Changing an antibody Fv against a bS18 acetyltransferase

The surface this antibody covers is a stretch of beta strands and adjoining loops, where aromatic and aliphatic side chains lie among charged and polar ones. It belongs to the [ribosomal protein bS18]-alanine N-acetyltransferase from Armatimonadota, and the sequence shown may be one domain of that protein.

Target sequence: MAGYQVEPMLESHMAAVMELERICNPAPWSESSFQAELSNHQATYLVATHNTTLVGFAGYWSIIDEAHVTNIAVHPNHRRNGVGRLLMERILEAAKTTDHTCSTLEVRAGNVAAITLYEKLGFVRCGLRKGYYPKDKEDAVVMWLYGLT

Starting design: VH: DVQLQESGPSLVKPSQTLSLTCSVTGDFSYPDHWSWIRKFPGNRLEYMGFVRPDGHPKYNPSLKSRISITRDTSKNQYYLDLNSVTTEDTATYYCANRYDEYWGQGTLVTVSA VL: DIVLTQSPATLSVTPGNSVSLSCRASQSPSRILHWYQQKSHESPRLLIKYMNDLDSGIPSRFSGSGSGTDFTLSINSVETEDFGMYFCQQLNQSAATFGGGTKLEIK

Structure prediction before any mutation:
Amino acid sequence: MAGYQVEPMLESHMAAVMELERICNPAPWSESSFQAELSNHQATYLVATHNTTLVGFAGYWSIIDEAHVTNIAVHPNHRRNGVGRLLMERILEAAKTTDHTCSTLEVRAGNVAAITLYEKLGFVRCGLRKGYYPKDKEDAVVMWLYGLT
Amino acid sequence: DVQLQESGPSLVKPSQTLSLTCSVTGDFSYPDHWSWIRKFPGNRLEYMGFVRPDGHPKYNPSLKSRISITRDTSKNQYYLDLNSVTTEDTATYYCANRYDEYWGQGTLVTVSA
Amino acid sequence: DIVLTQSPATLSVTPGNSVSLSCRASQSPSRILHWYQQKSHESPRLLIKYMNDLDSGIPSRFSGSGSGTDFTLSINSVETEDFGMYFCQQLNQSAATFGGGTKLEIK
Repeated sequence: MAGYQVEPMLESHMAAVMELERICNPAPWSESSFQAELSNHQATYLVATHNTTLVGFAGYWSIIDEAHVTNIAVHPNHRRNGVGRLLMERILEAAKTTDHTCSTLEVRAGNVAAITLYEKLGFVRCGLRKGYYPKDKEDAVVMWLYGLT
Repeated sequence: DVQLQESGPSLVKPSQTLSLTCSVTGDFSYPDHWSWIRKFPGNRLEYMGFVRPDGHPKYNPSLKSRISITRDTSKNQYYLDLNSVTTEDTATYYCANRYDEYWGQGTLVTVSA
Repeated sequence: DIVLTQSPATLSVTPGNSVSLSCRASQSPSRILHWYQQKSHESPRLLIKYMNDLDSGIPSRFSGSGSGTDFTLSINSVETEDFGMYFCQQLNQSAATFGGGTKLEIK
């Protein structure tokens, strides 16, 4: 992954995170919500940069021993460069080192590329949430990764 | 859509084991997490536990010495066993999936001599 | 364990008026707080997930808000089908816990 680095999300990243959130999420989180996540002891957020430019982020909430992925976003101009995989590997590594035994996420049922990536990481499909996404009412596939230890 | 139906006895004597079955039908192409919840007289709800798709159960610590949640995936059935019941275990028992919040209709179990 | 305290225990309202239901946590569940409705002789129904995400098919007159340990379910212009029990739930423990409920009834 030449030129890509992953580091903790900081307040200094917030303007770039908000820009990327607007691009990637039809129902974007507010800046105050992301700022609250930075002070949340149960939340872990990472950013991906390319030559110091923020190009992606991902995070999860810790629920007991479960890492619940809340966000994963990659700038459209950097998709298919392995950034999504890099972010997912790093958040799963962070969860593993902090004693999480499993992880879960929701993904758009039509996002075959993301589902394929998650399956290659060991996630399995474990349910369907009908009409989950607010604007277009797309279904979400629920996926779980067990044996994270 | 997914439908859940609880079945089992409506009356159990103290010190016995309460055993309930949850039968799941409908369009469920993937394994899910299946849980048991009970509602006591006076409308208090208690989450009892669930079983993961890999068969590993997770239990409410207050019940962990008495509870067993198991499954038979070939029948799409999930089971609750609650040992050593007392009259305080009288409740309406529900099965549900953990995250999609499909619920059964509930079954009233009375624990009485 | 996180103890959830709901208030008031009973809330009487004339249809068309707006109400707010309170759920207070003994310690923060972060955003992992849900709201359920249960009508007489029915199973609970999920209304709001993760504090403020309206579940699919739930009318927009329902909304959730809160921060820290204080959470609110709001119903704008209560309709007659809204009467029943309302529960908050947190999932930030090995087993979920529920609040004691608020009964919404006609005035």

Every structure and every effect on binding here is a computer prediction, with nothing measured. Antibody residues are marked heavy or light, and all others are the target's. Numbering is sequential along each chain and follows no antibody scheme. Each trial is compared with the baseline, the best design up to that point.

1. Is there any binding benefit from heavy P31A/light N92W? None is predicted, and the pair is a liability. In CDR-H1, alanine settles against C126, which proline only grazes, but neighboring heavy Y30 loses its packing on R125 and C126. In CDR-L3, tryptophan rests against Q42 where asparagine makes a hydrogen bond. Either loss could be responsible, and the starting design remains the baseline.

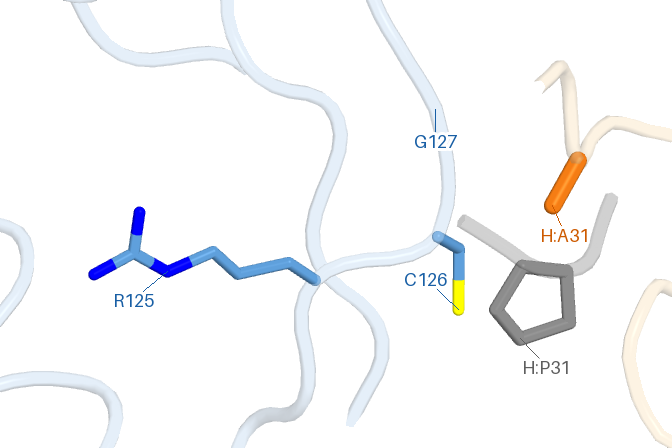
Heavy P31A is shown near R125, C126 and G127, with the old side chain gray, the new one orange and target residues blue. The close-ups each come from a single predicted structure, whose polar contacts are dashed; a bond that most other predictions lack is treated as absent in the text.

2. Suppose light R31F is introduced: what happens to binding? It is predicted to improve. This CDR-L1 position gives up a salt bridge with E37 and lays a phenyl ring against W61. Covering that aromatic surface is probably worth more than an ion pair that competes with water. The change joins the baseline.

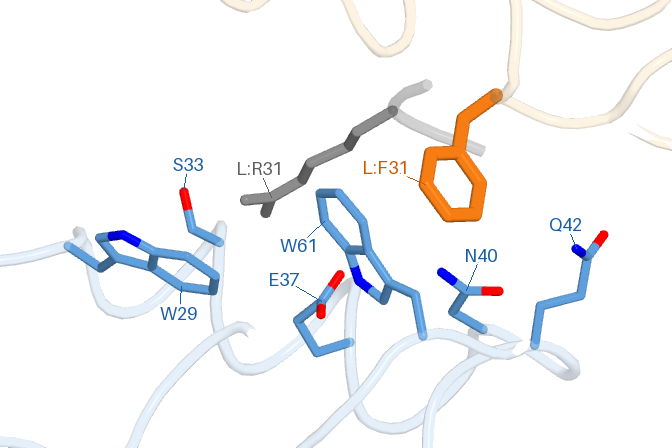
Light R31F is shown with target residues including E37, N40, Q42 and W61.

3. Is heavy D32E/light L91E a help, a hindrance or neither? A predicted help. Heavy 32 in CDR-H1 goes from brushing C126 to brushing G127 as well, while light 91 in CDR-L3 only skims I63 and I64 before and after. Elsewhere, R129 gains a salt bridge with light D55 and loses its packing with heavy Y99. These contacts do not clearly explain the gain or show which change supplies it. Both are carried forward.

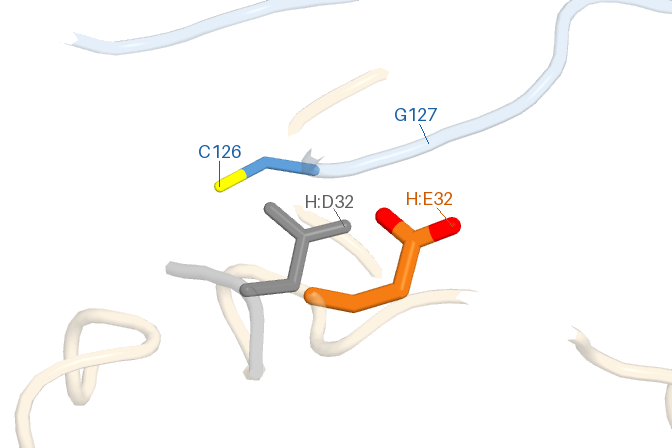
Heavy D32E is shown beside target C126 and G127.

4. Does binding gain anything from heavy K58Y? No, it is a predicted liability. The CDR-H2 lysine forms a salt bridge with D65, whereas tyrosine offers a neutral hydrogen bond, which suggests that this acidic spot prefers a positive partner. R129 also trades its bridge with light D55 for packing with heavy Y99. The lysine stays.

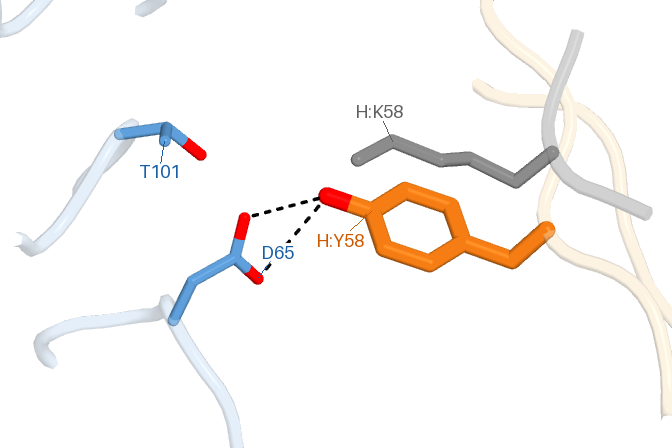
Heavy K58Y is shown with target D65 and T101.

5. What would heavy D54G/light F31D do to binding? It is predicted to weaken greatly. In the baseline, heavy D54 in CDR-H2 lies against Y146, and light F31 meets N40, Q42 and W61. The variant cannot be placed reliably on the target, so its contacts are unknown. Removing a side chain beside Y146 and putting a carboxylate beside W61 could each be costly, and neither change is kept.

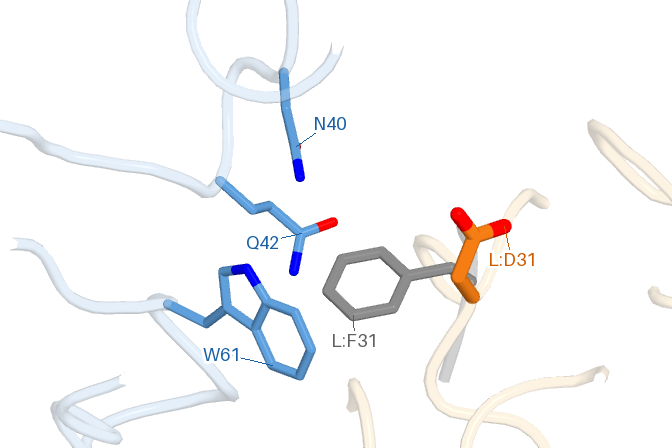
Light F31D is shown near target N40, Q42 and W61, with the variant laid onto the earlier design's pose.

6. What is the verdict on heavy H33I/light N92I? A hindrance to predicted binding. Isoleucine at heavy 33 in CDR-H1 still touches W144 but cannot make histidine's hydrogen bond to Y146. At light 92, packing replaces the hydrogen bond to Q42, and light S30 loses its bond to Q42 too. Heavy R52 gains salt bridges with D65 and E66, while R129 again swaps light D55 for heavy Y99. The lost hydrogen bonds plausibly outweigh the gains, and the baseline stands.

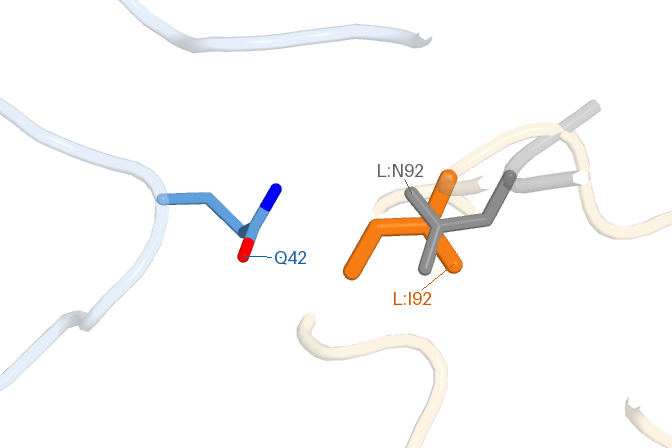
Light N92I is shown next to target Q42.

7. Does heavy Y99F bring any binding benefit? No benefit and no harm are predicted. The CDR-H3 tyrosine touches V142 and hydrogen-bonds to W144, whereas phenylalanine leans on R129 and W144, and the bridge between light D55 and R129 disappears. The new ring packing may offset the polar losses. The baseline keeps tyrosine.

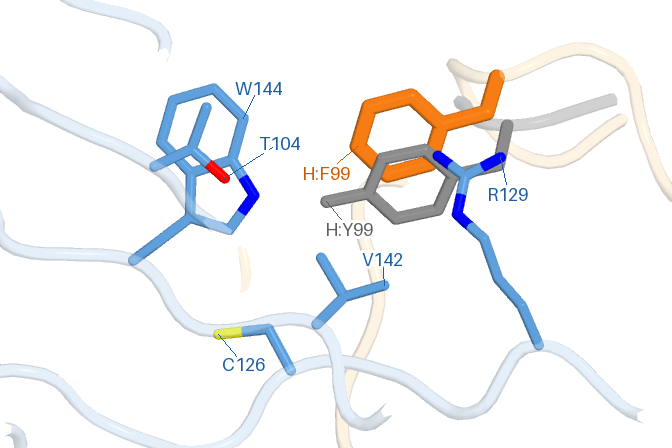
Heavy Y99F is shown among target residues including R129, V142 and W144.

8. Suppose the antibody takes on heavy G55D/heavy E101D: how does binding respond? It is expected to improve. Heavy 55 in CDR-H2 has no lasting target contact as either residue. At heavy 101 in CDR-H3, the shorter aspartate keeps the salt bridge with R129 but drops glutamate's packing against it. A less flexible bridge or an altered loop might help, though the contacts do not settle the cause. Both changes enter the baseline.

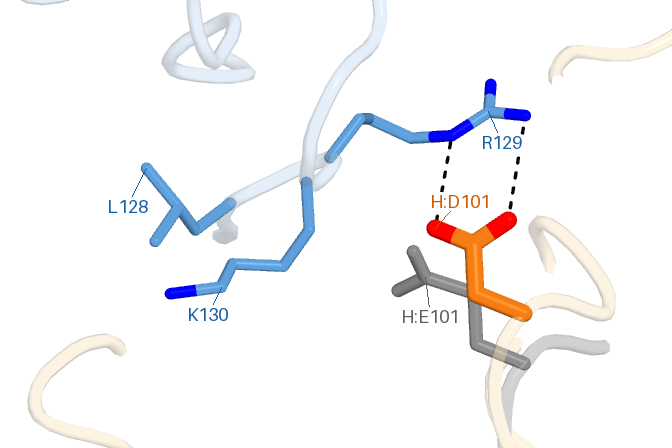
Heavy E101D is shown with target L128, R129 and K130.

9. Does light N92T help, hinder or do neither? It is a large predicted hindrance. Asparagine hydrogen-bonds to Q42, but threonine finds no stable contact, and the bond from light S30 to Q42 goes as well. Although threonine is polar, its short, branched side chain probably cannot reproduce the reach and geometry of the amide. Asparagine stays.

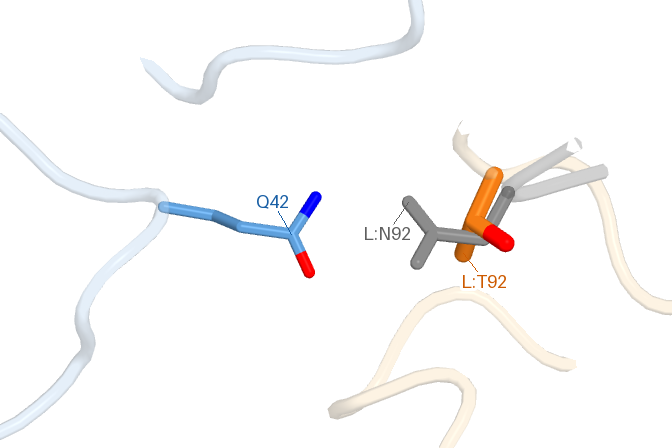
Light N92T is shown beside target Q42.

10. Is any binding benefit to be had from light F31R/light N92T? None, as the pair is a computed liability. Arginine keeps phenylalanine's contact with W61 but not with N40, and threonine touches Q42 without the hydrogen bond. Contacts shift widely: light S30 bonds to N40, light I32 reaches W61 and heavy Y99 packs against W144, while heavy P53 leaves C126 and light D55 leaves R129. This rearrangement may be why the setback is milder than with light N92T alone. Neither change is adopted.

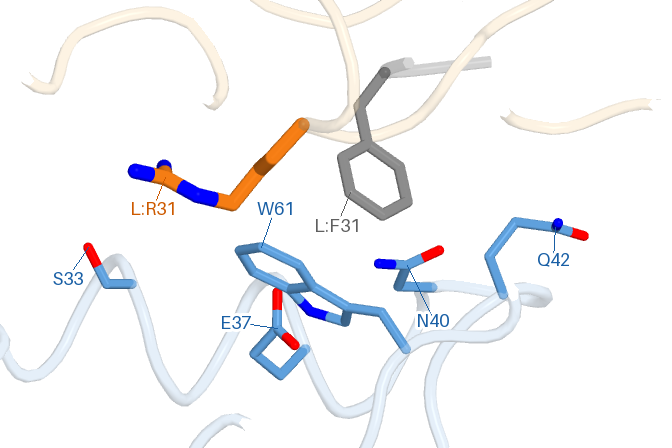
Light F31R is shown with target residues including E37, N40, Q42 and W61.

11. If heavy Y99F/light I32L goes in, what becomes of binding? It is predicted to weaken sharply. Heavy 99 loses its packing on R129 and V142 and merely rests against W144, with no hydrogen bond. Leucine in CDR-L1 meets I63 as isoleucine does, and light E91 joins it there. In CDR-L2, light D55 loses its bridge to R129 and light S56 its bond to the G131 backbone. Since heavy Y99F is neutral on an earlier baseline, suspicion falls on the leucine or on the combination, but neither is proven. The baseline is unchanged.

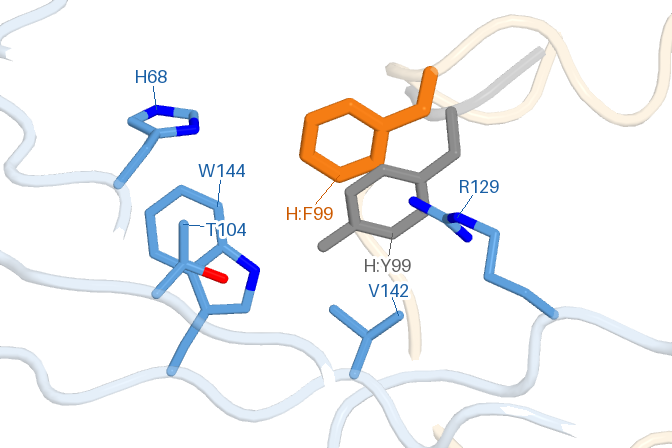
Heavy Y99F is shown with target residues including H68, R129, V142 and W144.

12. Is heavy Y30G/heavy D101G a help, a hindrance or neither? A modelled hindrance. Heavy Y30 lies along the strand from R125 to L128, where glycine only grazes C126 and G127. Glycine at heavy 101 forfeits the salt bridge with R129, and light D55 and light S56 lose their bonds too. Heavy Y99 shifts from V142 toward E66, H68 and W144, apparently without making up the difference. Both side chains are retained.

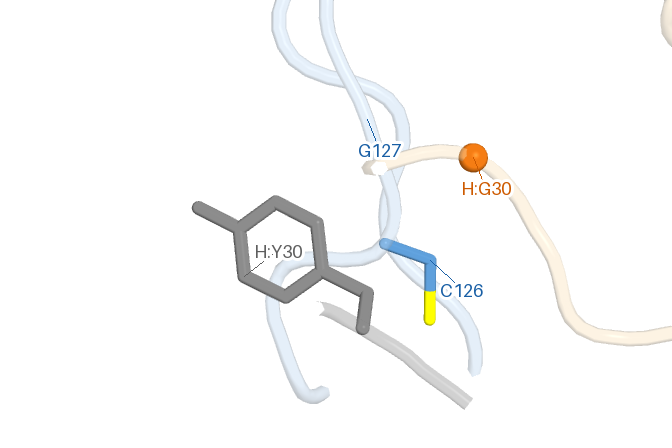
Heavy Y30G is shown by target C126 and G127, with the old binder laid onto the new pose.

13. Would binding benefit from heavy R98F? No, the prediction is a liability. This CDR-H3 arginine pairs with E66 and lies against W144, while phenylalanine holds no consistent contact. The site seems to suit a long cation that can serve the acid and the ring together, so arginine remains.

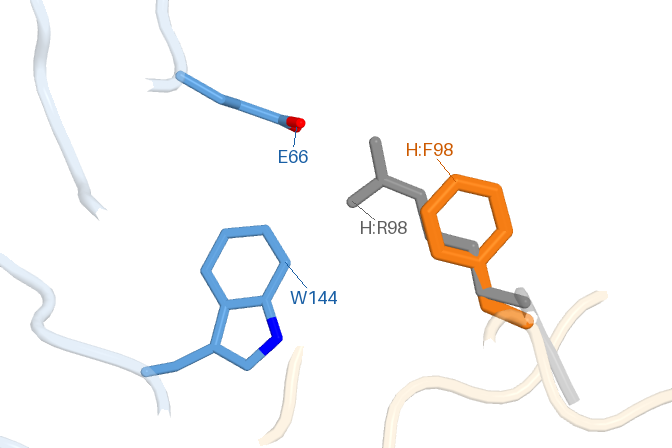
Heavy R98F is shown with target E66 and W144.

14. Suppose light F31M/light S94I is introduced: what happens to binding? It is expected to weaken. Methionine keeps the contact with W61 but loses N40, while isoleucine in CDR-L3 presses on I64, which serine hardly reaches. Light S30 loses its bond to Q42, and heavy D100 replaces heavy D101 in bridging to R129. A looser fit around N40 and Q42 may outweigh the added packing, though the two changes are not tested separately. Neither is kept.

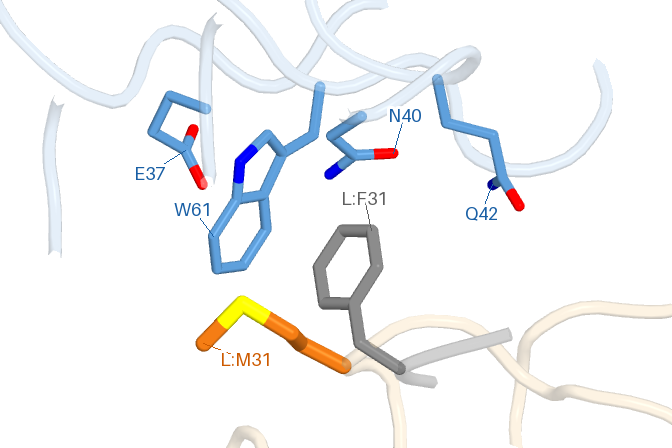
Light F31M is shown near target E37, N40, Q42 and W61.

The best design overall is the baseline set in trial 8, which carries heavy D32E/G55D/E101D and light R31F/L91E. Its predicted binding is far better than that of the starting design, and its modelled interface is moderately confident.

Final design: VH: DVQLQESGPSLVKPSQTLSLTCSVTGDFSYPEHWSWIRKFPGNRLEYMGFVRPDDHPKYNPSLKSRISITRDTSKNQYYLDLNSVTTEDTATYYCANRYDDYWGQGTLVTVSA VL: DIVLTQSPATLSVTPGNSVSLSCRASQSPSFILHWYQQKSHESPRLLIKYMNDLDSGIPSRFSGSGSGTDFTLSINSVETEDFGMYFCQQENQSAATFGGGTKLEIK

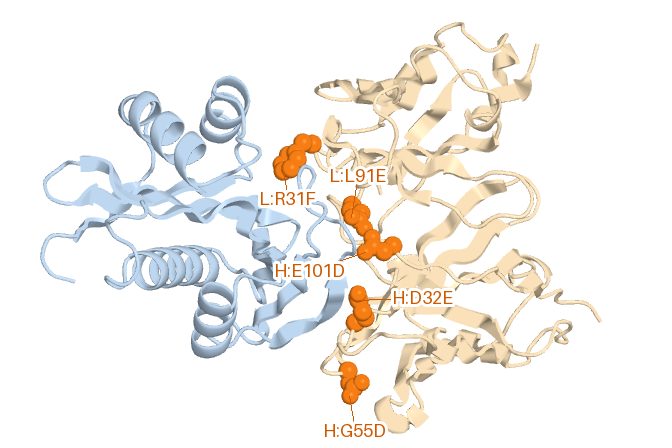
The whole final complex is shown with the target pale blue, the binder pale orange and the side chains that differ from the start as orange spheres.

For this target, the predictions favor aromatic packing supported by matched charges and specific hydrogen bonds. On the light chain, that means phenylalanine at light 31 against W61 and N40, with light I32 and light Y50 covering I63, and asparagine at light 92 bonding to Q42. On the heavy chain, heavy Y30 lies along R125 to L128, heavy H33 meets W144 and Y146, and heavy 99 holds an aromatic ring near W144, with phenylalanine tolerated as a lone change.

The favored charges are heavy K58 facing D65, heavy R98 facing E66, and the acids heavy D101 and light D55 facing R129. Acids at heavy 32, heavy 55 and light 91 accompany predicted gains, but they arrive in paired changes and touch the target little or not at all, so their individual worth is unknown.

The predictions argue against replacing heavy K58 or heavy R98 with an aromatic residue, and against giving up the amide at light 92. With less certainty, because the changes come in pairs, they also disfavor a charged or flexible side chain at light 31 and glycine in place of side chains that meet the target.